# A minibinder against pilus assembly protein PilZ from Chromatiales

Target sequence: MAAGGGLGGGMIHHNIPDKDTLYKSYMPFVKNGGLFIPGHTHIPMGKEIFLTLTLMGSAERLAVASKVVWVTPQGAQSGKTAGIGVQFGRMDQGRTRKQIETYLAGALEKETPTYTM

Starting binder: SEETFDDLFELAKRNPEEFRRRFRELMRRYLEEHAGASPEEQRLYEQAFDDMLKMMERVAKEEQ

The two are predicted to dock like this:
């Protein structure tokens, strides 16, 4: 844990263009929901970021308070994309999680590998 | 001892006017760090952050 917690992580905009990418990125096992974002591996565990999301080509944009809770480093196990996993903040009250799960309708029952499973 | 989203959320409960000022100051700073973004992208960022600010205020008020 290089830097510790707090708001110094900055802002990340992330575009998820389709349902398959959303399924692979979503981390349902994370409290309040989470999302894997390729890259950004220089941001330390525990750092908080303003995440803005564009989902599925929608004009809808979401801003969600988030915290880094997972890192897949460069050179990780073959077939794994380097990136960070972020946990949605409790003040979001499940808004972002619910929206993602609505888009995924039923797909969460699949055993197809994701970025983090 | 860095400021967190939970600290800002507690501030929103205690002093909504100061919360709005602090949140907008942080938003401005982060947007400046993305100054290369197109005007259209900047508007989308601003809208999304404004929506987050309003949501945090509403939720903080409901928890009062």
């Amino acid at each position: 844990m290089a830097a510790g917690g707090g708001l110094g992580g900055g802002m990340i905009h992330h575009n998820i263009p389709d349902k398959d990418t959303l399924y692979k990125s979503y981390m349902p096992f994370v409290k309040n929901g989470g999302l894997f974002i390729p890259g950004h591996t220089h941001i330390p565990m525990g750092k908080e970021i303003f995440l803005t999301l564009t989902l599925m080509g929608s004009a809808e944009r979401l801003a969600v308070a988030s915290k880094v809770v997972w890192v897949t480093p460069q050179g990780a196990q073959s077939g794994k994309t380097a990136g960070i996993g972020v946990q949605f903040g409790r003040m979001d009250q499940g808004r972002t999680r619910k929206q993602i799960e609505t888009y995924l309708a039923g797909a969460l029952e699949k055993e197809t590998p994701t970025y983090t499973m | 001892s860095e400021e967190t989203f939970d600290d800002l959320f507690e501030l929103a409960k205690r002093n909504p006017e100061e919360f709005r000022r602090r949140f907008r100051e942080l938003m401005r700073r982060y947007l400046e760090e993305h100054a290369g973004a197109s005007p259209e992208e900047q508007r989308l960022y601003e809208q999304a952050f404004d929506d987050m600010l309003k949501m945090m205020e509403r939720v903080a008020k409901e928890e009062q």

All structures and effects on binding below were computational predictions, not measurements.

## The N-terminal loop and the helical contacts

Design 1, E3L with D6N — predicted call: far worse than the starting binder, which remained the template. Binder E3, in the N-terminal loop, had lain against target L7 and shared a backbone hydrogen bond with it, while binder D6, in helix 1, had formed a salt bridge with target R90. Asparagine removed that charge, a plausible cost, but the variant could not be placed reliably and the two effects could not be separated.

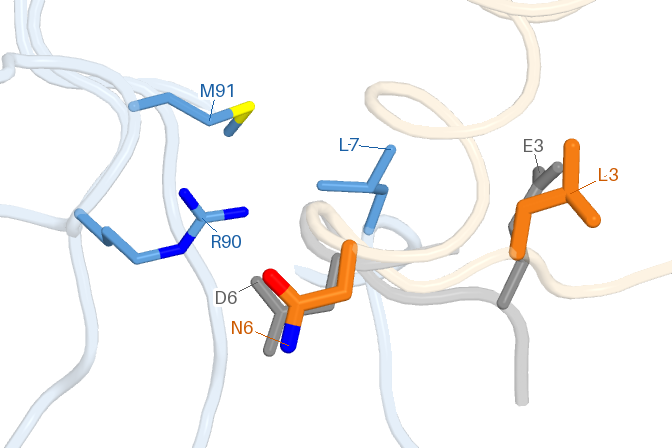
E3L and D6N beside target L7, R90 and M91, with old side chains in gray, new ones in orange and target residues in blue. Only one of the repeated predictions is pictured each time, with dashes for its possible hydrogen bonds; the description keeps to bonds found in a majority of the models.

In design 2, L44Q and M52I in helix 3 reduced predicted target engagement relative to the template. Binder L44 had rested on target R61, which glutamine only grazed. Binder I52 kept methionine's contacts with target F50 and A63 but lost V64, perhaps because a branched side chain has less reach.

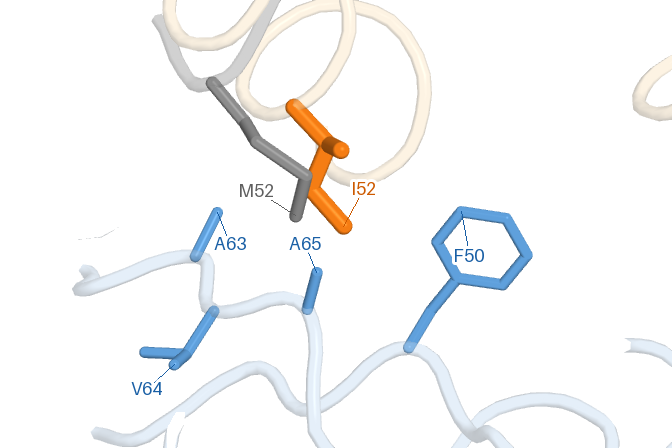
M52I with target F50, A63, V64 and A65.

Design 3, carrying F5R and F23Y, was predicted to bind far less well than the template. Binder F5, in helix 1, had nestled among target L7, E48, I49, F50 and A65, with a backbone hydrogen bond to E48. Binder F23, in helix 2, had no consistent target contact. No reliable pose emerged; a charged arginine probably suited the largely nonpolar site poorly, although it was not tested alone.

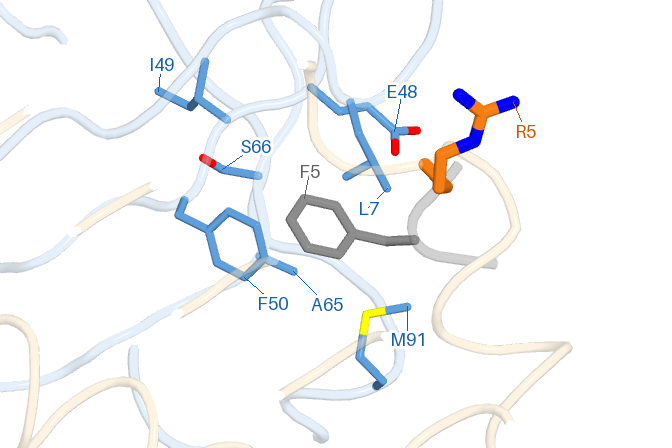
F5R laid onto the earlier pose, among target L7, E48, I49, F50 and A65.

Design 4, D6E alone — computed call: better, making it the new template. Both aspartate and glutamate formed a salt bridge with target R90. The extra methylene may have let the charges meet with less strain, but the contacts themselves showed no difference.

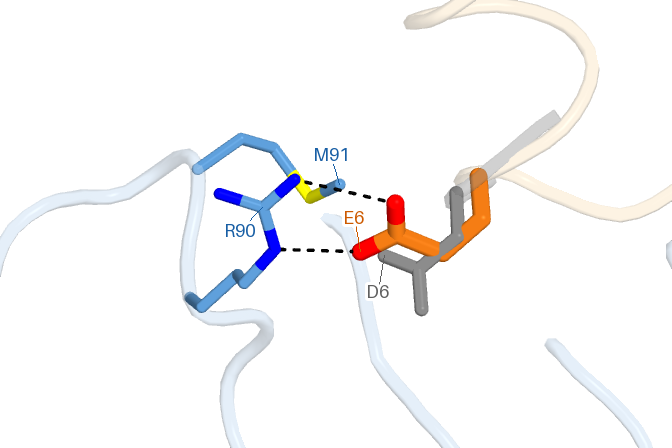
D6E beside target R90 and M91.

## Side chains around target L7, M11 and F50

In design 5, F5A with Y45W greatly reduced modelled engagement. Binder A5 still touched target F50 and A65 but gave up L7, E48, I49 and M91. In binder helix 3, W45 kept target H13 and R61 and exchanged M11 for T52, L53 and T54. The binder shifted, and its E3, L8 and Y30 lost contacts with target L7.

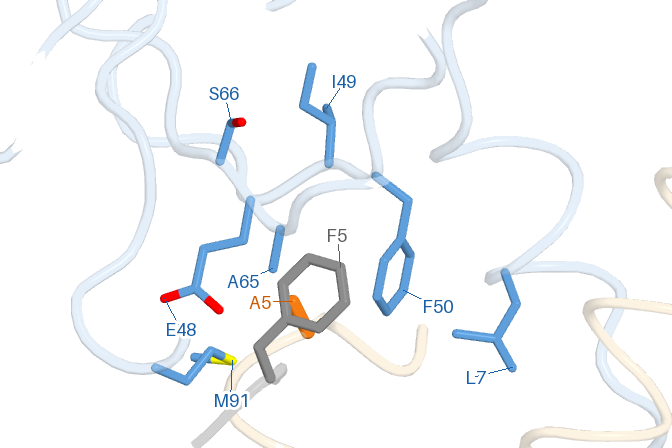
F5A among target L7, E48, I49, F50, A65 and M91.

Design 6, carrying L8P and E63D, fell far below the template in predicted binding. Binder L8 had leaned on target L7, and binder E63, at the end of helix 3, had paired with the charge of target R90. Proline may have disrupted helix 1, and aspartate may have been too short, but there was no trustworthy pose to check either idea.

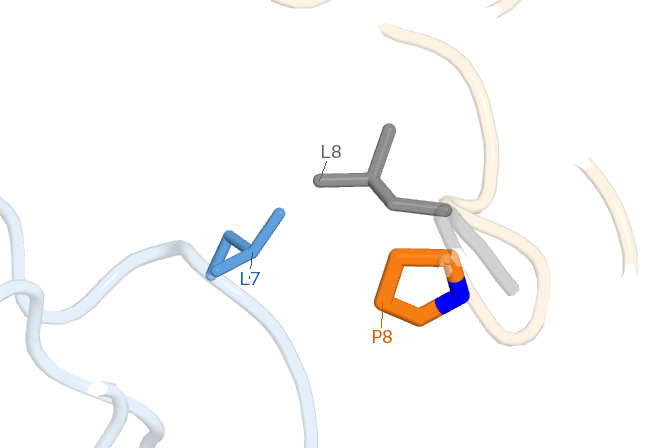
L8P laid onto the earlier pose, beside target L7.

Design 7, F49M — predicted call: no real difference, so the template kept F49. Methionine at this helix 3 position covered target M11 and F50 as the ring had, suggesting that nonpolar bulk mattered more than aromaticity. Elsewhere, binder M52 gained contact with target V64, and binder Y30 lost its hydrogen bond to the target L7 backbone.

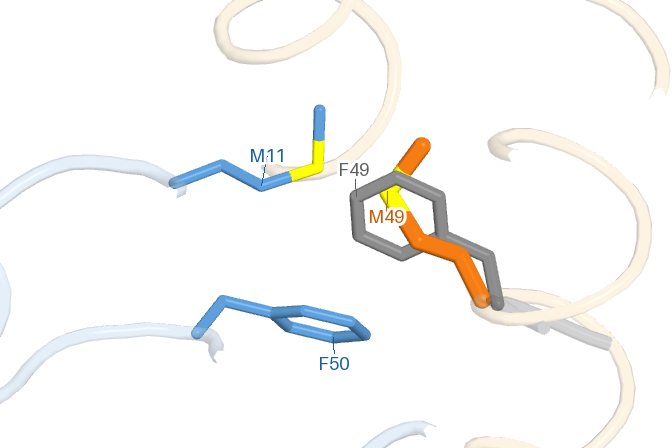
F49M with target M11 and F50.

In design 8, F5A alone sharply reduced predicted engagement. With a methyl group in place of the ring that had spanned target L7, E48, I49, F50, A65 and M91, the binder had no dependable placement. This replacement was therefore enough for a large loss without the Y45W of design 5.

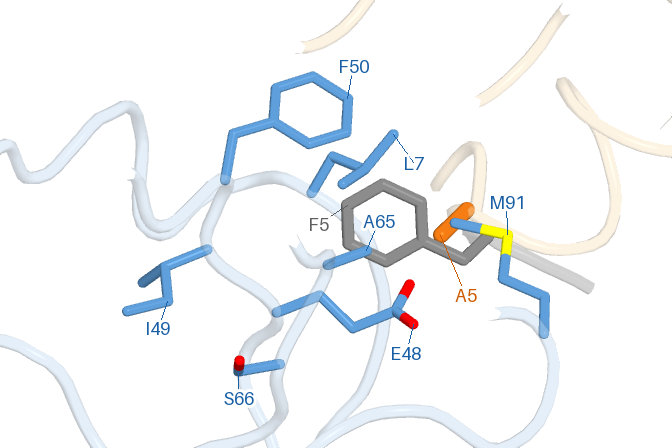
F5A with target L7, E48, F50, A65 and M91.

Design 9, carrying F5T, was predicted to underperform the template by a wide margin. Threonine kept target L7, E48 and A65, retained the backbone hydrogen bond to E48 and added another bond to it, but no longer reached I49, F50 or M91. The added polar contact apparently could not make up for the lost hydrophobic burial.

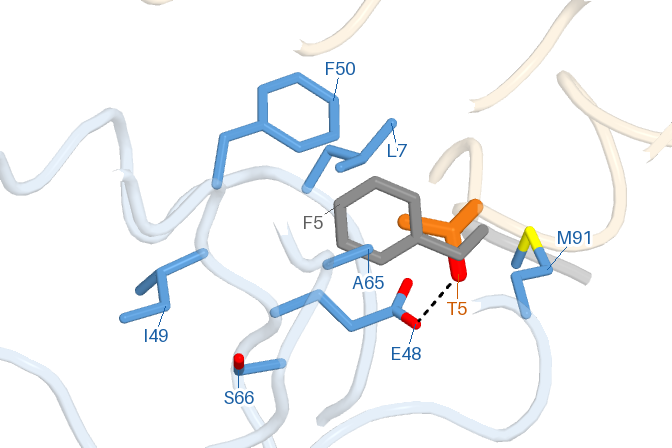
F5T among target L7, E48, I49, F50, A65 and M91.

## The binder's N- and C-terminal regions

Design 10, R58Y with E62S — computed call: far worse. Both sat late in binder helix 3. Position 58 had no consistent target contact before or after, and position 62 only brushed target Q93 in either form. The contacts did not explain the loss.

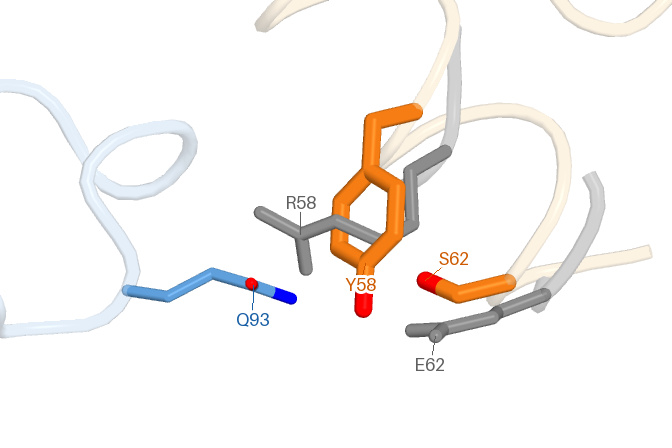
R58Y and E62S with target Q93.

In design 11, the loop replacements E3L and T4S greatly reduced modelled engagement. Binder L3 made its backbone hydrogen bond with target G6 instead of L7 and no longer lay against L7. Binder S4 scarcely reached target E48, on which threonine had rested, and binder Y30 lost its bond to the target L7 backbone. E3L had now appeared in two heavy losses, which cast suspicion on it without isolating it.

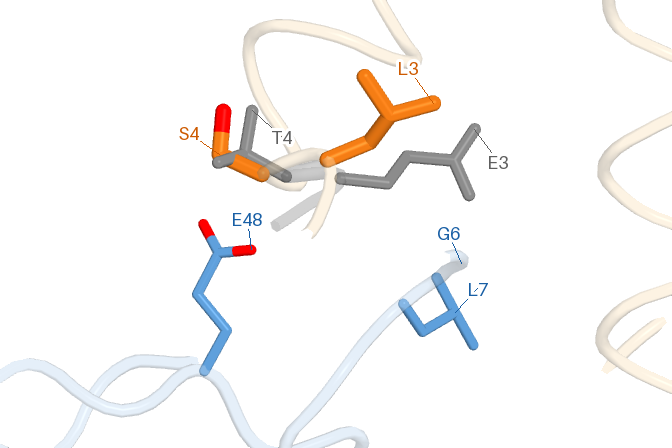
E3L and T4S beside target G6, L7 and E48.

Design 12, carrying F5E, was expected to bind far more weakly than the template. Its position on the target was uncertain. In the template's pose, a carboxylate would have occupied the ring's largely nonpolar site next to the like-charged target E48. Since positive, negative, small and polar replacements had all fared badly, loss of the large hydrophobic ring was the likeliest common cause.

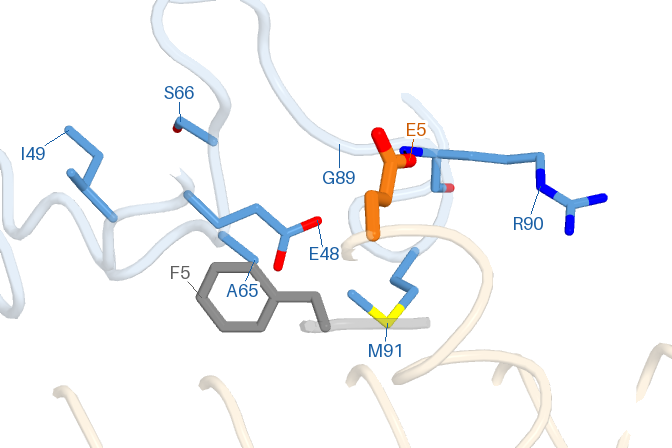
F5E with target E48, I49, A65, R90 and M91.

## The loop and helix 3, near target L7, R61 and Q93

Design 13, T4S with Y45D — predicted call: better, and both entered the template. Binder Y45 had lain across target M11, H13 and R61. Aspartate kept only R61 but formed a salt bridge with it, and binder E41 gained one with the same arginine. Binder S4 traded threonine's packing on target E48 for glancing contacts with G6, L7 and E48. Charge pairing seemed the likelier source of the gain, though neither replacement was tried alone.

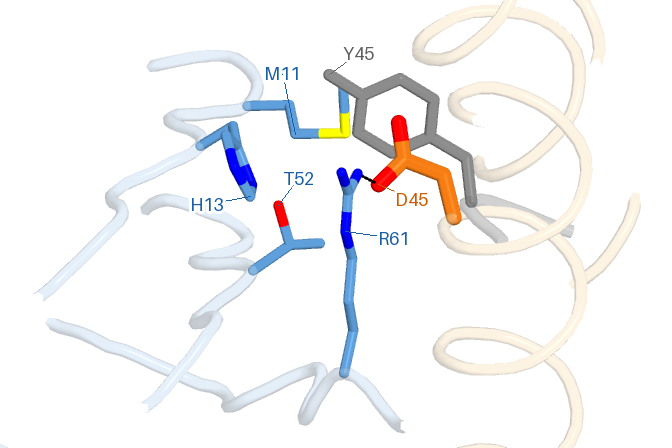
Y45D with target M11, H13, T52 and R61.

In design 14, E3D with L44S lowered predicted engagement relative to the new template. Binder D3 preserved the backbone hydrogen bond with target L7 but lost the packing against it, plausibly through its shorter side chain. Binder S44 still contacted target R61, as leucine had. Either replacement could have contributed.

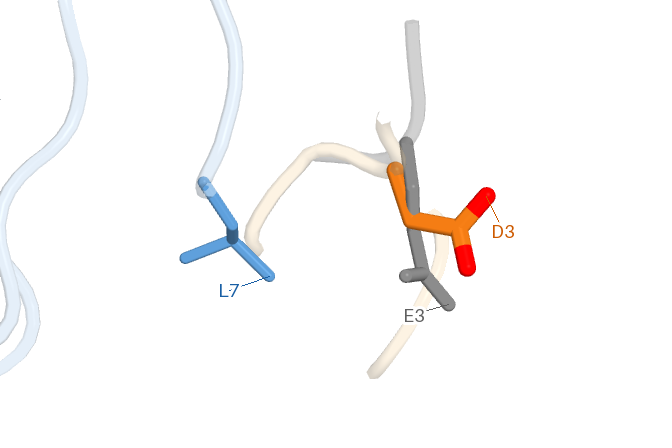
E3D beside target L7.

Design 15, carrying A48G and V59T in helix 3, outperformed the template in predicted binding and took its place. Binder A48 had sat against target R61, L62 and A63, whereas glycine only skimmed M11, H13 and T52. Binder T59 kept valine's contact with target Q93 and added a hydrogen bond to R95.

Neighbouring contacts rearranged: binder L44 and D45 engaged target H13, and binder Q47 hydrogen-bonded to target R61, while binder E41 lost its bridge to R61 and binder E3 its packing on target L7. Removing a methyl may have let the helix settle differently, and threonine's hydroxyl suited its polar surroundings, but the credit could not be divided.

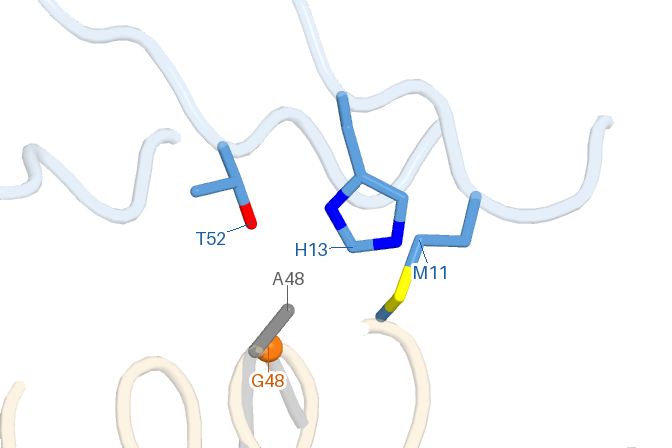
A48G with target M11, H13 and T52, the old binder laid onto the new pose.

## The target's strands and its R90–R95 segment

Design 16, M52F — computed call: about the same, so the template kept M52. Phenylalanine retained the contacts with target F50, A63, V64 and A65 and added L51. This nonpolar strand surface seemed to have room for a ring without rewarding it.

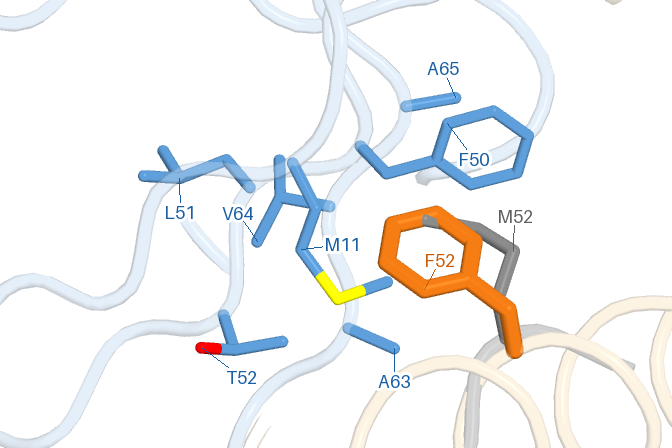
M52F among target F50, L51, A63, V64 and A65.

In design 17, D50E with E62A in helix 3 reduced modelled engagement. Binder position 50 made no lasting target contact with either side chain. In this template, binder E62 formed a salt bridge with target R95, which alanine removed. That was the more direct explanation, although binder F5 also lost target M91 and binder L8 lost target L7.

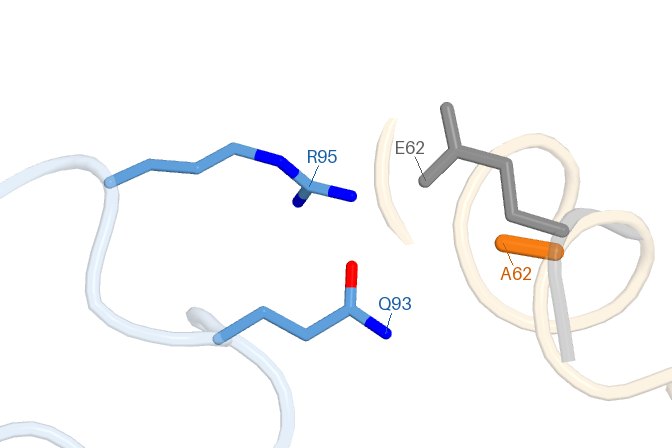
E62A with target Q93 and R95.

Design 18, carrying F9D and D51E, was predicted to underperform the template. In binder helix 1, position 9 exchanged packing on target M91 for a salt bridge with R90. In helix 3, binder E51 kept aspartate's bridge to target R61 and also lay against it. Binder F5 and L8 both lost target L7, which binder L26 and F49 now touched. The new charge pair may not have repaid the disturbed hydrophobic packing.

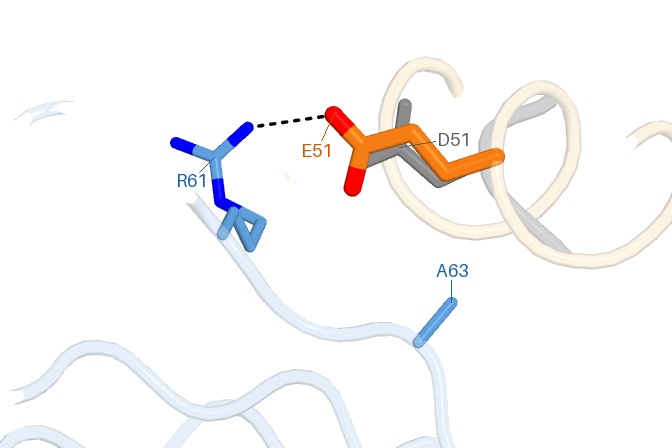
D51E beside target R61 and A63.

## The whole interface

The best binder was design 15, which carried T4S, D6E, Y45D, A48G and V59T. It was predicted to bind far better than the start, and its interface was modelled with confidence.

Final binder: SEESFEDLFELAKRNPEEFRRRFRELMRRYLEEHAGASPEEQRLDEQGFDDMLKMMERTAKEEQ

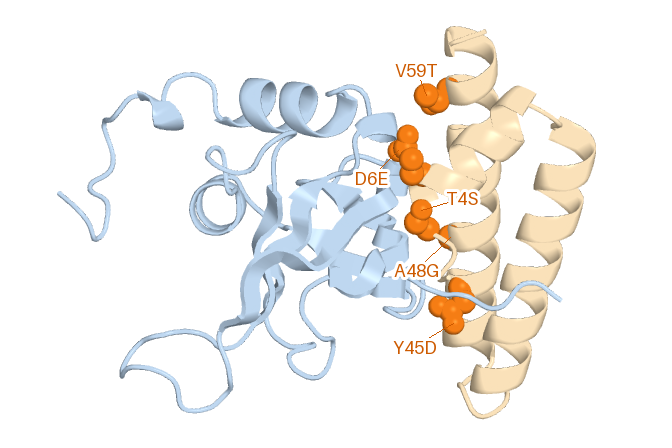
The final complex, with the target in pale blue, the binder in pale orange and side chains that differ from the start as orange spheres.

## What PilZ favored in a binder

Above all, the predictions favored keeping phenylalanine at binder position 5, set among target L7, E48, I49, F50, A65 and M91. Around it, binder L8 covered target L7, binder F9 and M56 covered target M91, and binder Y30 lay on target G10 and M11. Binder positions 49 and 52, both against target F50, accepted either methionine or phenylalanine.

At the edges, the predictions favored acidic and polar side chains facing the target's arginines: binder E6 and E63 at R90, Q47 and D51 at R61, and T59 and E62 at R95. Only the gain from glutamate at position 6 was isolated. Binder D45, which ended up hydrogen-bonded to target H13, arrived together with S4, and the small G48 arrived with T59.

The predictions argued against small, polar or charged residues at binder position 5. Less certainly, because these came in pairs, they also disfavored replacing binder E3, putting proline in helix 1, removing the acid at position 6 or 62, and trading the ring at position 9 for a charge.